User: The target is the secretion system C-terminal sorting domain-containing protein from Ignavibacteriota, possibly a single domain of it.

Target sequence: MKFYLEQNYPNPFNPSTTIEYKIPDDSFVSLIVYDILGREVKTLVNQQQKPGSYKVLMDGGSLASGTYFYRINYGNKIISRKMLLIK

Starting nanobody: QVQLVESGGGLVQAGGSLRLSCAASGRTDSIAVMGWFRQAPGKEREFVAAIDWDSGFTYYADSVKGRFTISRDNAKNTVYLQMNSLKPEDTAVYYCAALSLEEESTSGGIQFYWGQGTQVTVSS

The predicted pose of the binder on its target:
């Protein structure tokens, strides 16, 4: 099992989307959503996790339409992807 | 690595227009958003405008809505800022910015790149 972060689905989304990732080893994981200015707008995951596949709901109901980024940290590894909220 | 080169700044009378350009080079395939910030003397750098590189979705600071238009030419890796109805308070150094997404690396995150800036001076 490799560490990877899937593209959110659906995308574009309104107002919710699912983010899926896989972690190969026991590690502390954070999954944070950022706006186009690089400001943190939501924390979706911030905890120790065992190896496996994870699905996380992203609820954009309080956010304006536009481009957002989600970034996962797994140990010293980082992956970021872009998602588009269209209300 | 992304390099950004701005052009088009200068001196203009209030009510006039200028068009800024910013050409991106290097690892441009990972660029997600491009835009403009500005910094006036004694002030914090502030957001001006941005464009989603793929979708074309645009963003503007309230202070420039209706006067400035951001656009892009993906073939030239270039973003433009058309500035109309310029006011003395628009006087600032304008910085091109790019937000890049780097995947599957220890630096794989949201990475900002900045140009050197171009001076815009609006005289009354």
């Amino acid at each position: 099992m490799k560490f990877y972060l899937e593209q959110n689905y659906p995308n574009p989304f309104n107002p919710s989307t699912t983010i899926e990732y896989k972690i190969p080893d026991d590690s502390f994981v954070s999954l944070i959503v950022y706006d186009i200015l690089g400001r943190e707008v939501k924390t979706l995951v911030n905890q120790q996790q065992k190896p496996g596949s994870y699905k996380v709901l992203m609820d954009g109901g309080s956010l304006a339409s536009g481009t957002y980024f989600y970034r996962i940290n797994y140990g010293n590894k980082i992956i970021s992807r872009k998602m588009l909220l269209i209300k | 690595q992304v390099q950004l080169v701005e052009s088009g700044g200068g001196l203009v009378q209030a009510g006039g227009s200028l068009r800024l350009s910013c050409a991106a080079s290097g690892r441009t395939d990972s660029i997600a958003v491009m835009g403009w910030f500005r910094q006036a003397p004694g002030k914090e750098r502030e957001f001006v405008a941005a464009i989603d590189w793929d979708s074309g979705f645009t963003y503007y600071a309230d202070s420039v809505k209706g006067r400035f238009t951001i656009s892009r030419d993906n073939a030239k890796n270039t973003v433009y800022l058309q500035m109309n109805s310029l006011k003395p308070e628009d006087t600032a150094v304008y910085y091109c910015a790019a937000l890049s997404l780097e995947e599957e690396s220890t630096s794989g995150g949201i990475q900002f790149y900045w140009g050197q800036g171009t001076q815009v001076t609006v005289s009354s």

All structures and binding effects here come from computation, not experiment.

Numbering sequentially along each chain, what do the nanobody substitutions F57L and Y59G do?

Advisor: Predicted affinity decreases sharply. In CDR2, L57 keeps target G66 but trades target S65 and I86 for L84. Glycine, having no side chain, loses Y59's packing on target I36 and G66 and its hydrogen bonds to target T67.

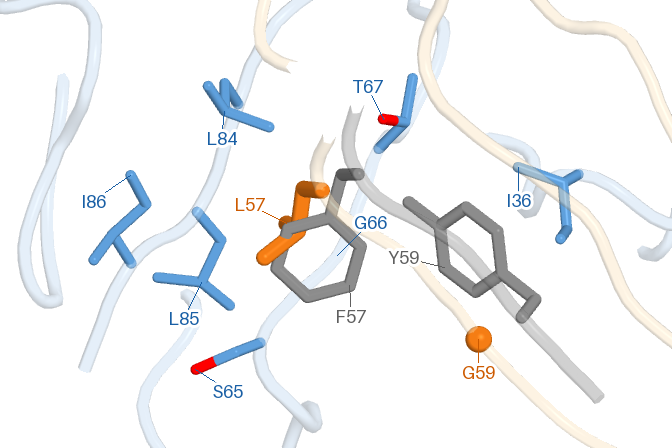
F57L and Y59G near target I36, G66, T67 and I86, with old side chains gray, new ones orange and target residues blue. These views use one predicted model apiece and draw its polar contacts as dashes; only those that persist from model to model count as bonds in the text.

User: What about L101F with T106S, in CDR3?

Advisor: This mutant's predicted affinity decreases. F101 meets the same target residues as leucine, F69 and S80 through K82, while position 106 loses only marginal contact. The contacts don't explain the decline.

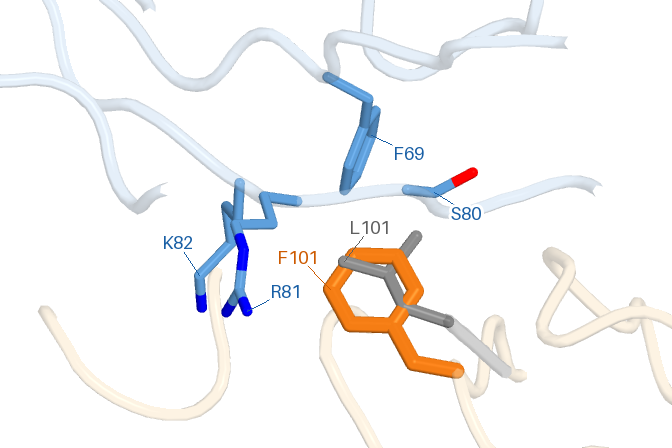
L101F beside target F69, S80, R81 and K82.

User: And A50V and D52N in CDR2, with G109Q in CDR3?

Advisor: Predicted affinity decreases greatly, and no reliable binding arrangement emerges. D52 normally hydrogen-bonds to target T67 and forms a salt bridge with target K82, which neutral asparagine cannot do. Enlarging A50 and G109, which graze the target, might also cause crowding.

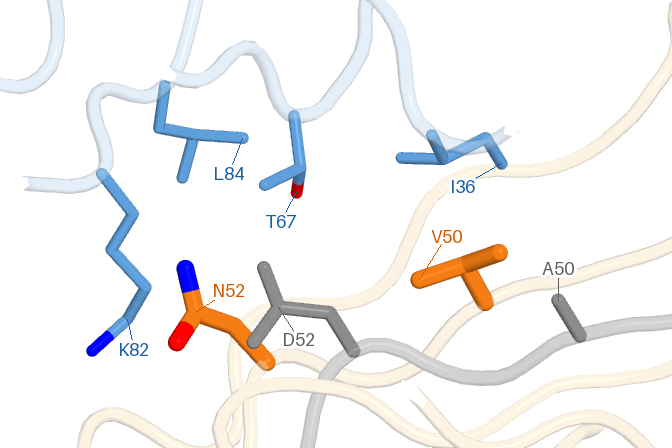
D52N and A50V near target I36, T67 and K82.

User: How does D54N in CDR2 fare with L99M and L101F in CDR3?

Advisor: Predicted affinity decreases. N54 loses aspartate's salt bridge to target K82, and F101 no longer rests on target R81. These losses may outweigh M99 reaching target I36 as well as F69.

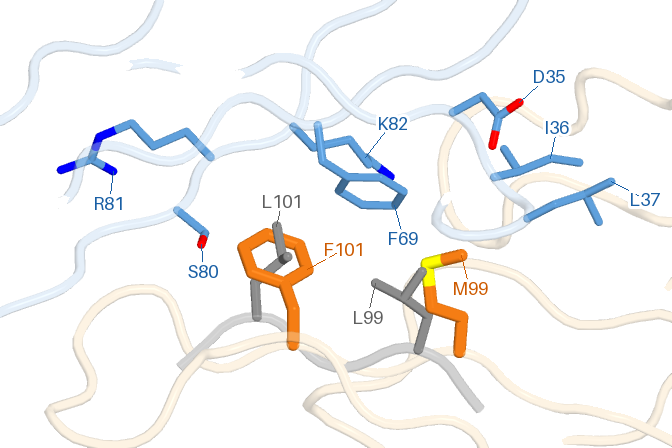
L101F and L99M near target I36, F69 and K82.

User: Suppose D52G is paired with G108D in CDR3?

Advisor: The pair decreases predicted affinity. D108 gains a salt bridge to target R71, but glycine gives up D52's bonds to target T67 and K82, and the nanobody's Y59 loses a hydrogen bond to T67. The new charge pair apparently cannot compensate.

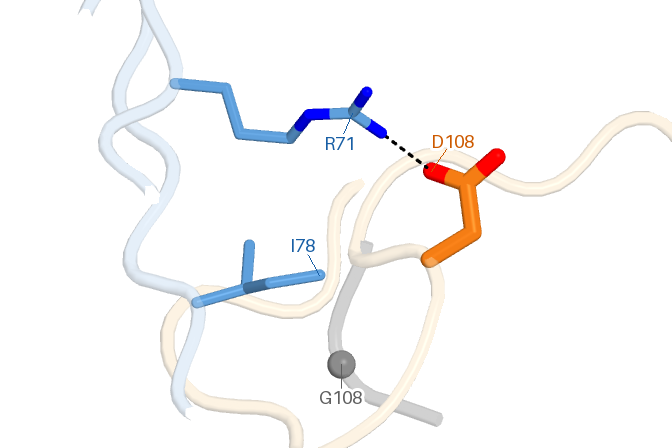
G108D near target R71 and I78, with the old binder overlaid on the new pose.

User: And D52G with E104N in CDR3?

Advisor: A large decrease in predicted affinity follows. Position 52 again loses its anchors. Position 104 exchanges packing on target I79 for a backbone hydrogen bond with target I78, and the nanobody's I110 leaves target F69.

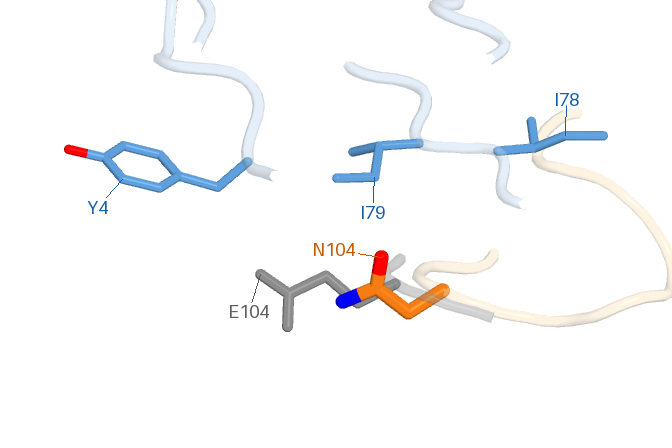
E104N beside target I78 and I79.

User: What if F57L and L101F are combined?

Advisor: Predicted affinity decreases steeply. F101 retains leucine's contacts, but L57 abandons target S65, G66 and I86 and only brushes target L84. That patch may need a broad aromatic ring, although neither substitution is isolated.

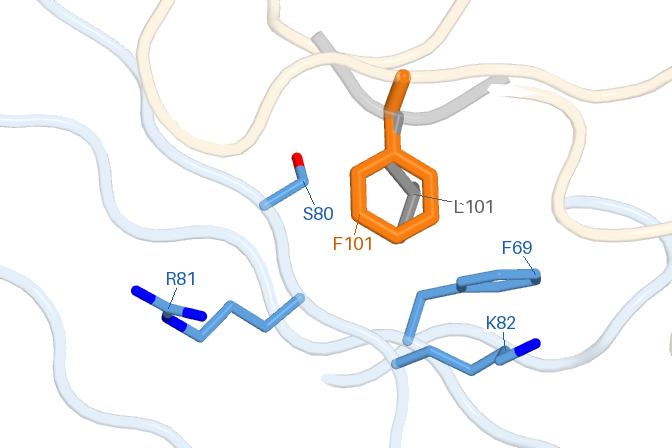
L101F against target F69, S80, R81 and K82.

User: What do G108N and F112H do in CDR3?

Advisor: Predicted affinity increases, making this mutant the running best. Where glycine hardly engaged, N108 hydrogen-bonds to the backbone of target I78 and S80. H112 swaps packing on target L37 and G38 for a hydrogen bond to target I36's backbone. Either polar gain could contribute.

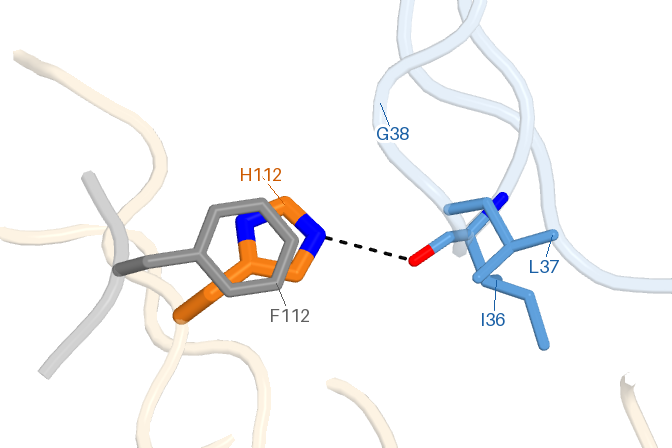
F112H beside target I36, L37 and G38.

User: On that background, what about L99P, E102G and Q111Y, all in CDR3?

Advisor: Together they increase predicted affinity and are carried forward. P99 keeps target F69, loses target I36 and may stiffen the loop. Two previously idle positions form hydrogen bonds: G102 backbone to backbone with target S80, and Y111 to target I36's backbone. The credit cannot be divided.

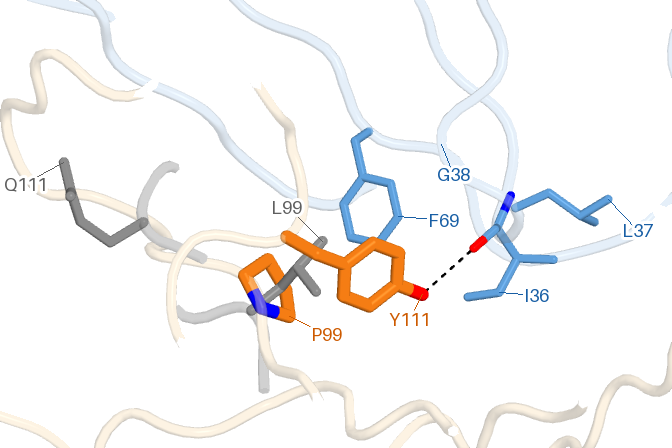
L99P and Q111Y near target I36 and F69, with the old binder overlaid on the new pose.

User: How about A32V in CDR1 with S107T in CDR3?

Advisor: Predicted affinity is essentially unchanged, so the running best stays. V32 rests on target K82 as alanine does. Position 107 trades a backbone hydrogen bond to target R71 for packing on target I78, perhaps an even exchange.

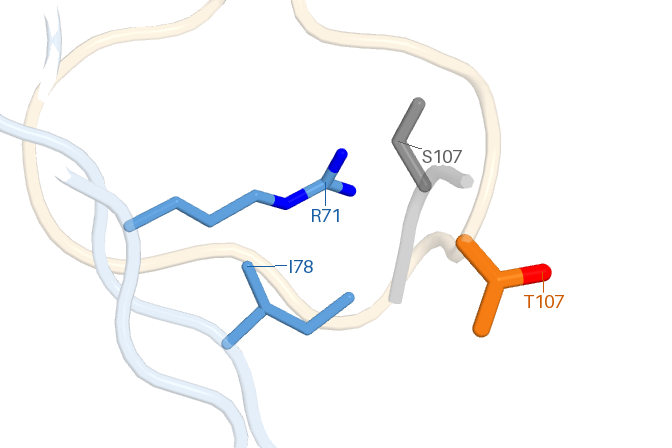
S107T near target R71 and I78.

User: And Y59F with Y111D?

Advisor: Predicted affinity decreases, and the nanobody shifts. F59 preserves the ring's packing but, lacking a hydroxyl, cannot hydrogen-bond to target T67. The shorter D111 loses tyrosine's bond to target I36.

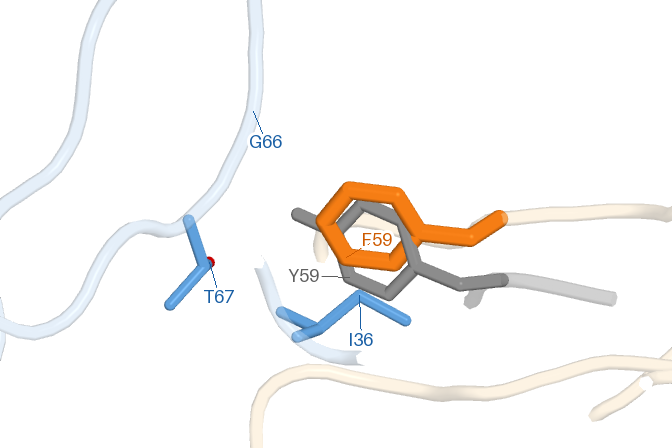
Y59F beside target I36, G66 and T67.

User: What about Y59F with P99I and L101K?

Advisor: Here predicted affinity decreases heavily. The hydrogen bonds to target T67 vanish again, while I99 keeps proline's contact with target F69. K101 loses leucine's hold on target F69, S80 and R81, plausibly because a positive charge is unwelcome near target R81 and K82.

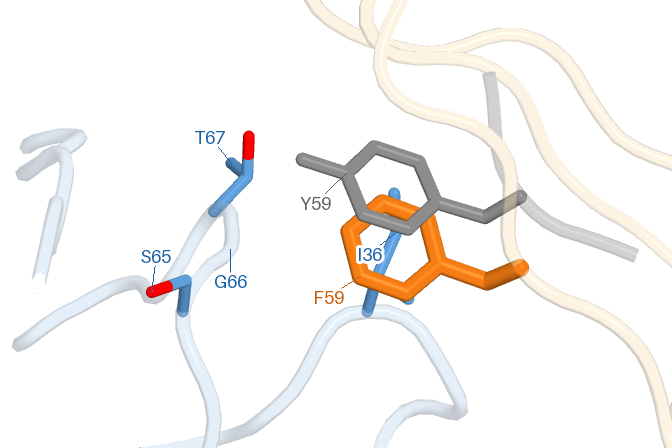
Y59F near target I36, S65, G66 and T67.

User: What happens with N108Q and Y111E?

Advisor: There is a large decrease in predicted affinity. Position 108's backbone hydrogen bond, to target R71 in the running best, moves to target Y34. E111 loses tyrosine's bond to target I36, and the nanobody's G102 releases target S80. An acid may suit the nonpolar I36 loop poorly.

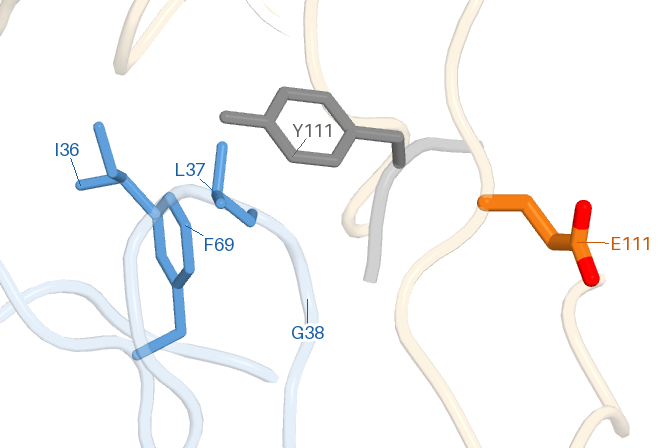
Y111E near target I36, L37, G38 and F69.

User: And D29F in CDR1 with N108G?

Advisor: Predicted affinity increases, and both substitutions join the running best. Position 29 has no stable target contact either way, and the restored G108 keeps the backbone bond to target R71, so asparagine appears dispensable. The nanobody's F57 gains target I86, but the contacts leave the improvement largely unexplained.

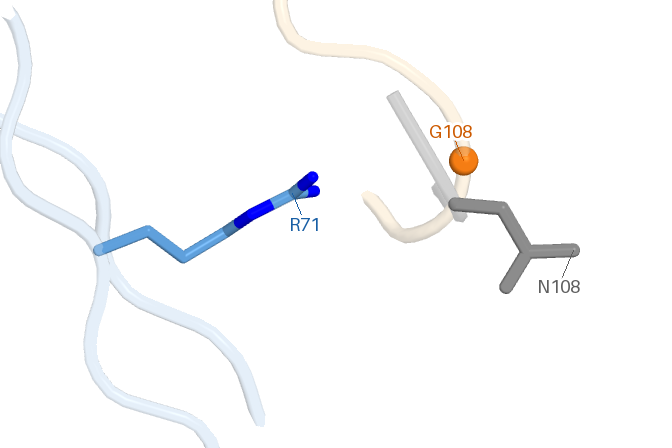
N108G beside target R71.

User: How does L101F do with Y111T?

Advisor: Predicted affinity decreases substantially. T111 loses the bond to target I36, probably for lack of reach. F101 keeps target F69 and S80 but not R81, and neighbouring G102 loses its backbone bond to S80.

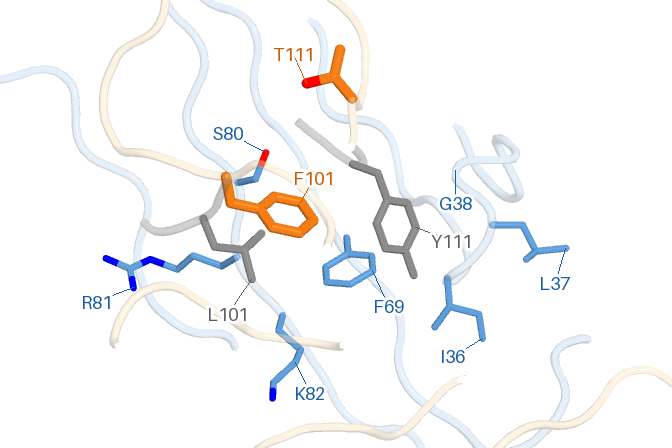
L101F and Y111T near target I36, F69, S80 and R81.

User: What about A50P and Y59N, plus S100L in CDR3?

Advisor: These decrease predicted affinity. P50 adds target L37 to alanine's contact with target I36, and position 100 stays peripheral. The likelier cost is N59, which touches target L37 but loses tyrosine's packing and hydrogen bonds around target T67.

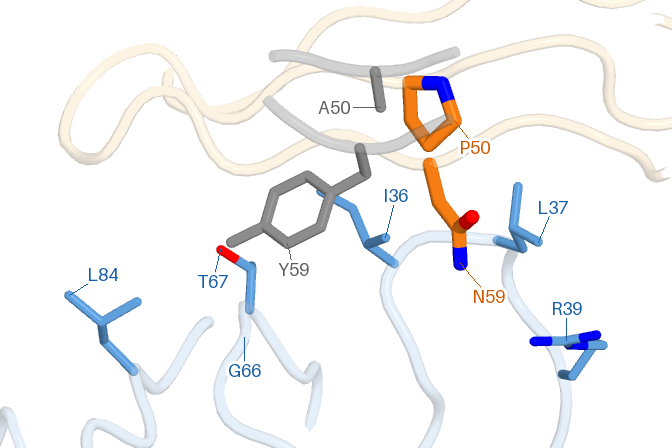
Y59N and A50P near target I36, L37 and T67.

User: And D54I with G108Y?

Advisor: Predicted affinity decreases. Nonpolar I54 forfeits the salt bridge to target K82, echoing D54N. Y108 keeps glycine's backbone bond to target R71, but its ring adds no steady contact.

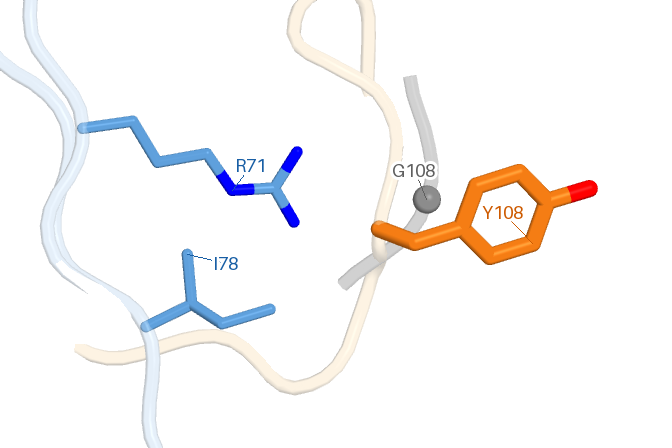
G108Y near target R71 and I78.

User: Which design is best overall?

Advisor: The one carrying D29F, L99P, E102G, Q111Y and F112H. Its interface is modelled with confidence, and its predicted affinity is far above the starting nanobody's.

Final sequence: QVQLVESGGGLVQAGGSLRLSCAASGRTFSIAVMGWFRQAPGKEREFVAAIDWDSGFTYYADSVKGRFTISRDNAKNTVYLQMNSLKPEDTAVYYCAAPSLGEESTSGGIYHYWGQGTQVTVSS

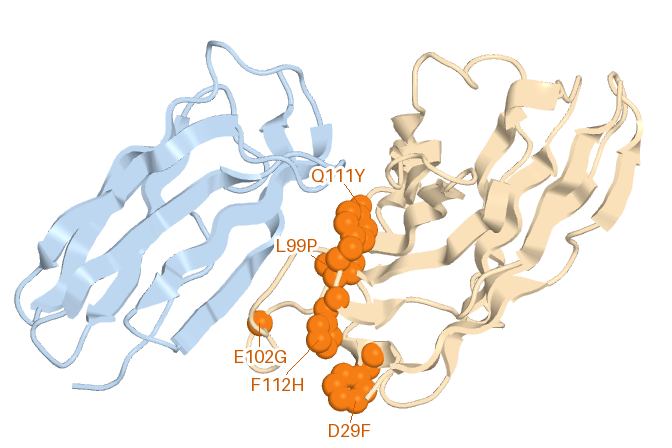
The final complex, with the target pale blue, the binder pale orange and side chains that differ from the start as orange spheres.

User: What does this target want from a binder?

Advisor: In CDR2, the predictions favor aspartates at 52 and 54 to pair with target K82, and an aromatic F57 against target L84 and I86. They also favor Y59, whose ring packs on target I36 and G66 while its hydroxyl bonds to target T67.

In CDR3, they favor nonpolar P99, L101 and I110 around target F69, backbone bonds from G102 and G108 to target S80 and R71, and Y111 reaching target I36's backbone. Framework F47 covers target L37.

They disfavor neutralizing either aspartate, putting leucine at 57, replacing either tyrosine, or placing phenylalanine or lysine at 101. Because every mutant combines substitutions, these single-position preferences remain inferences.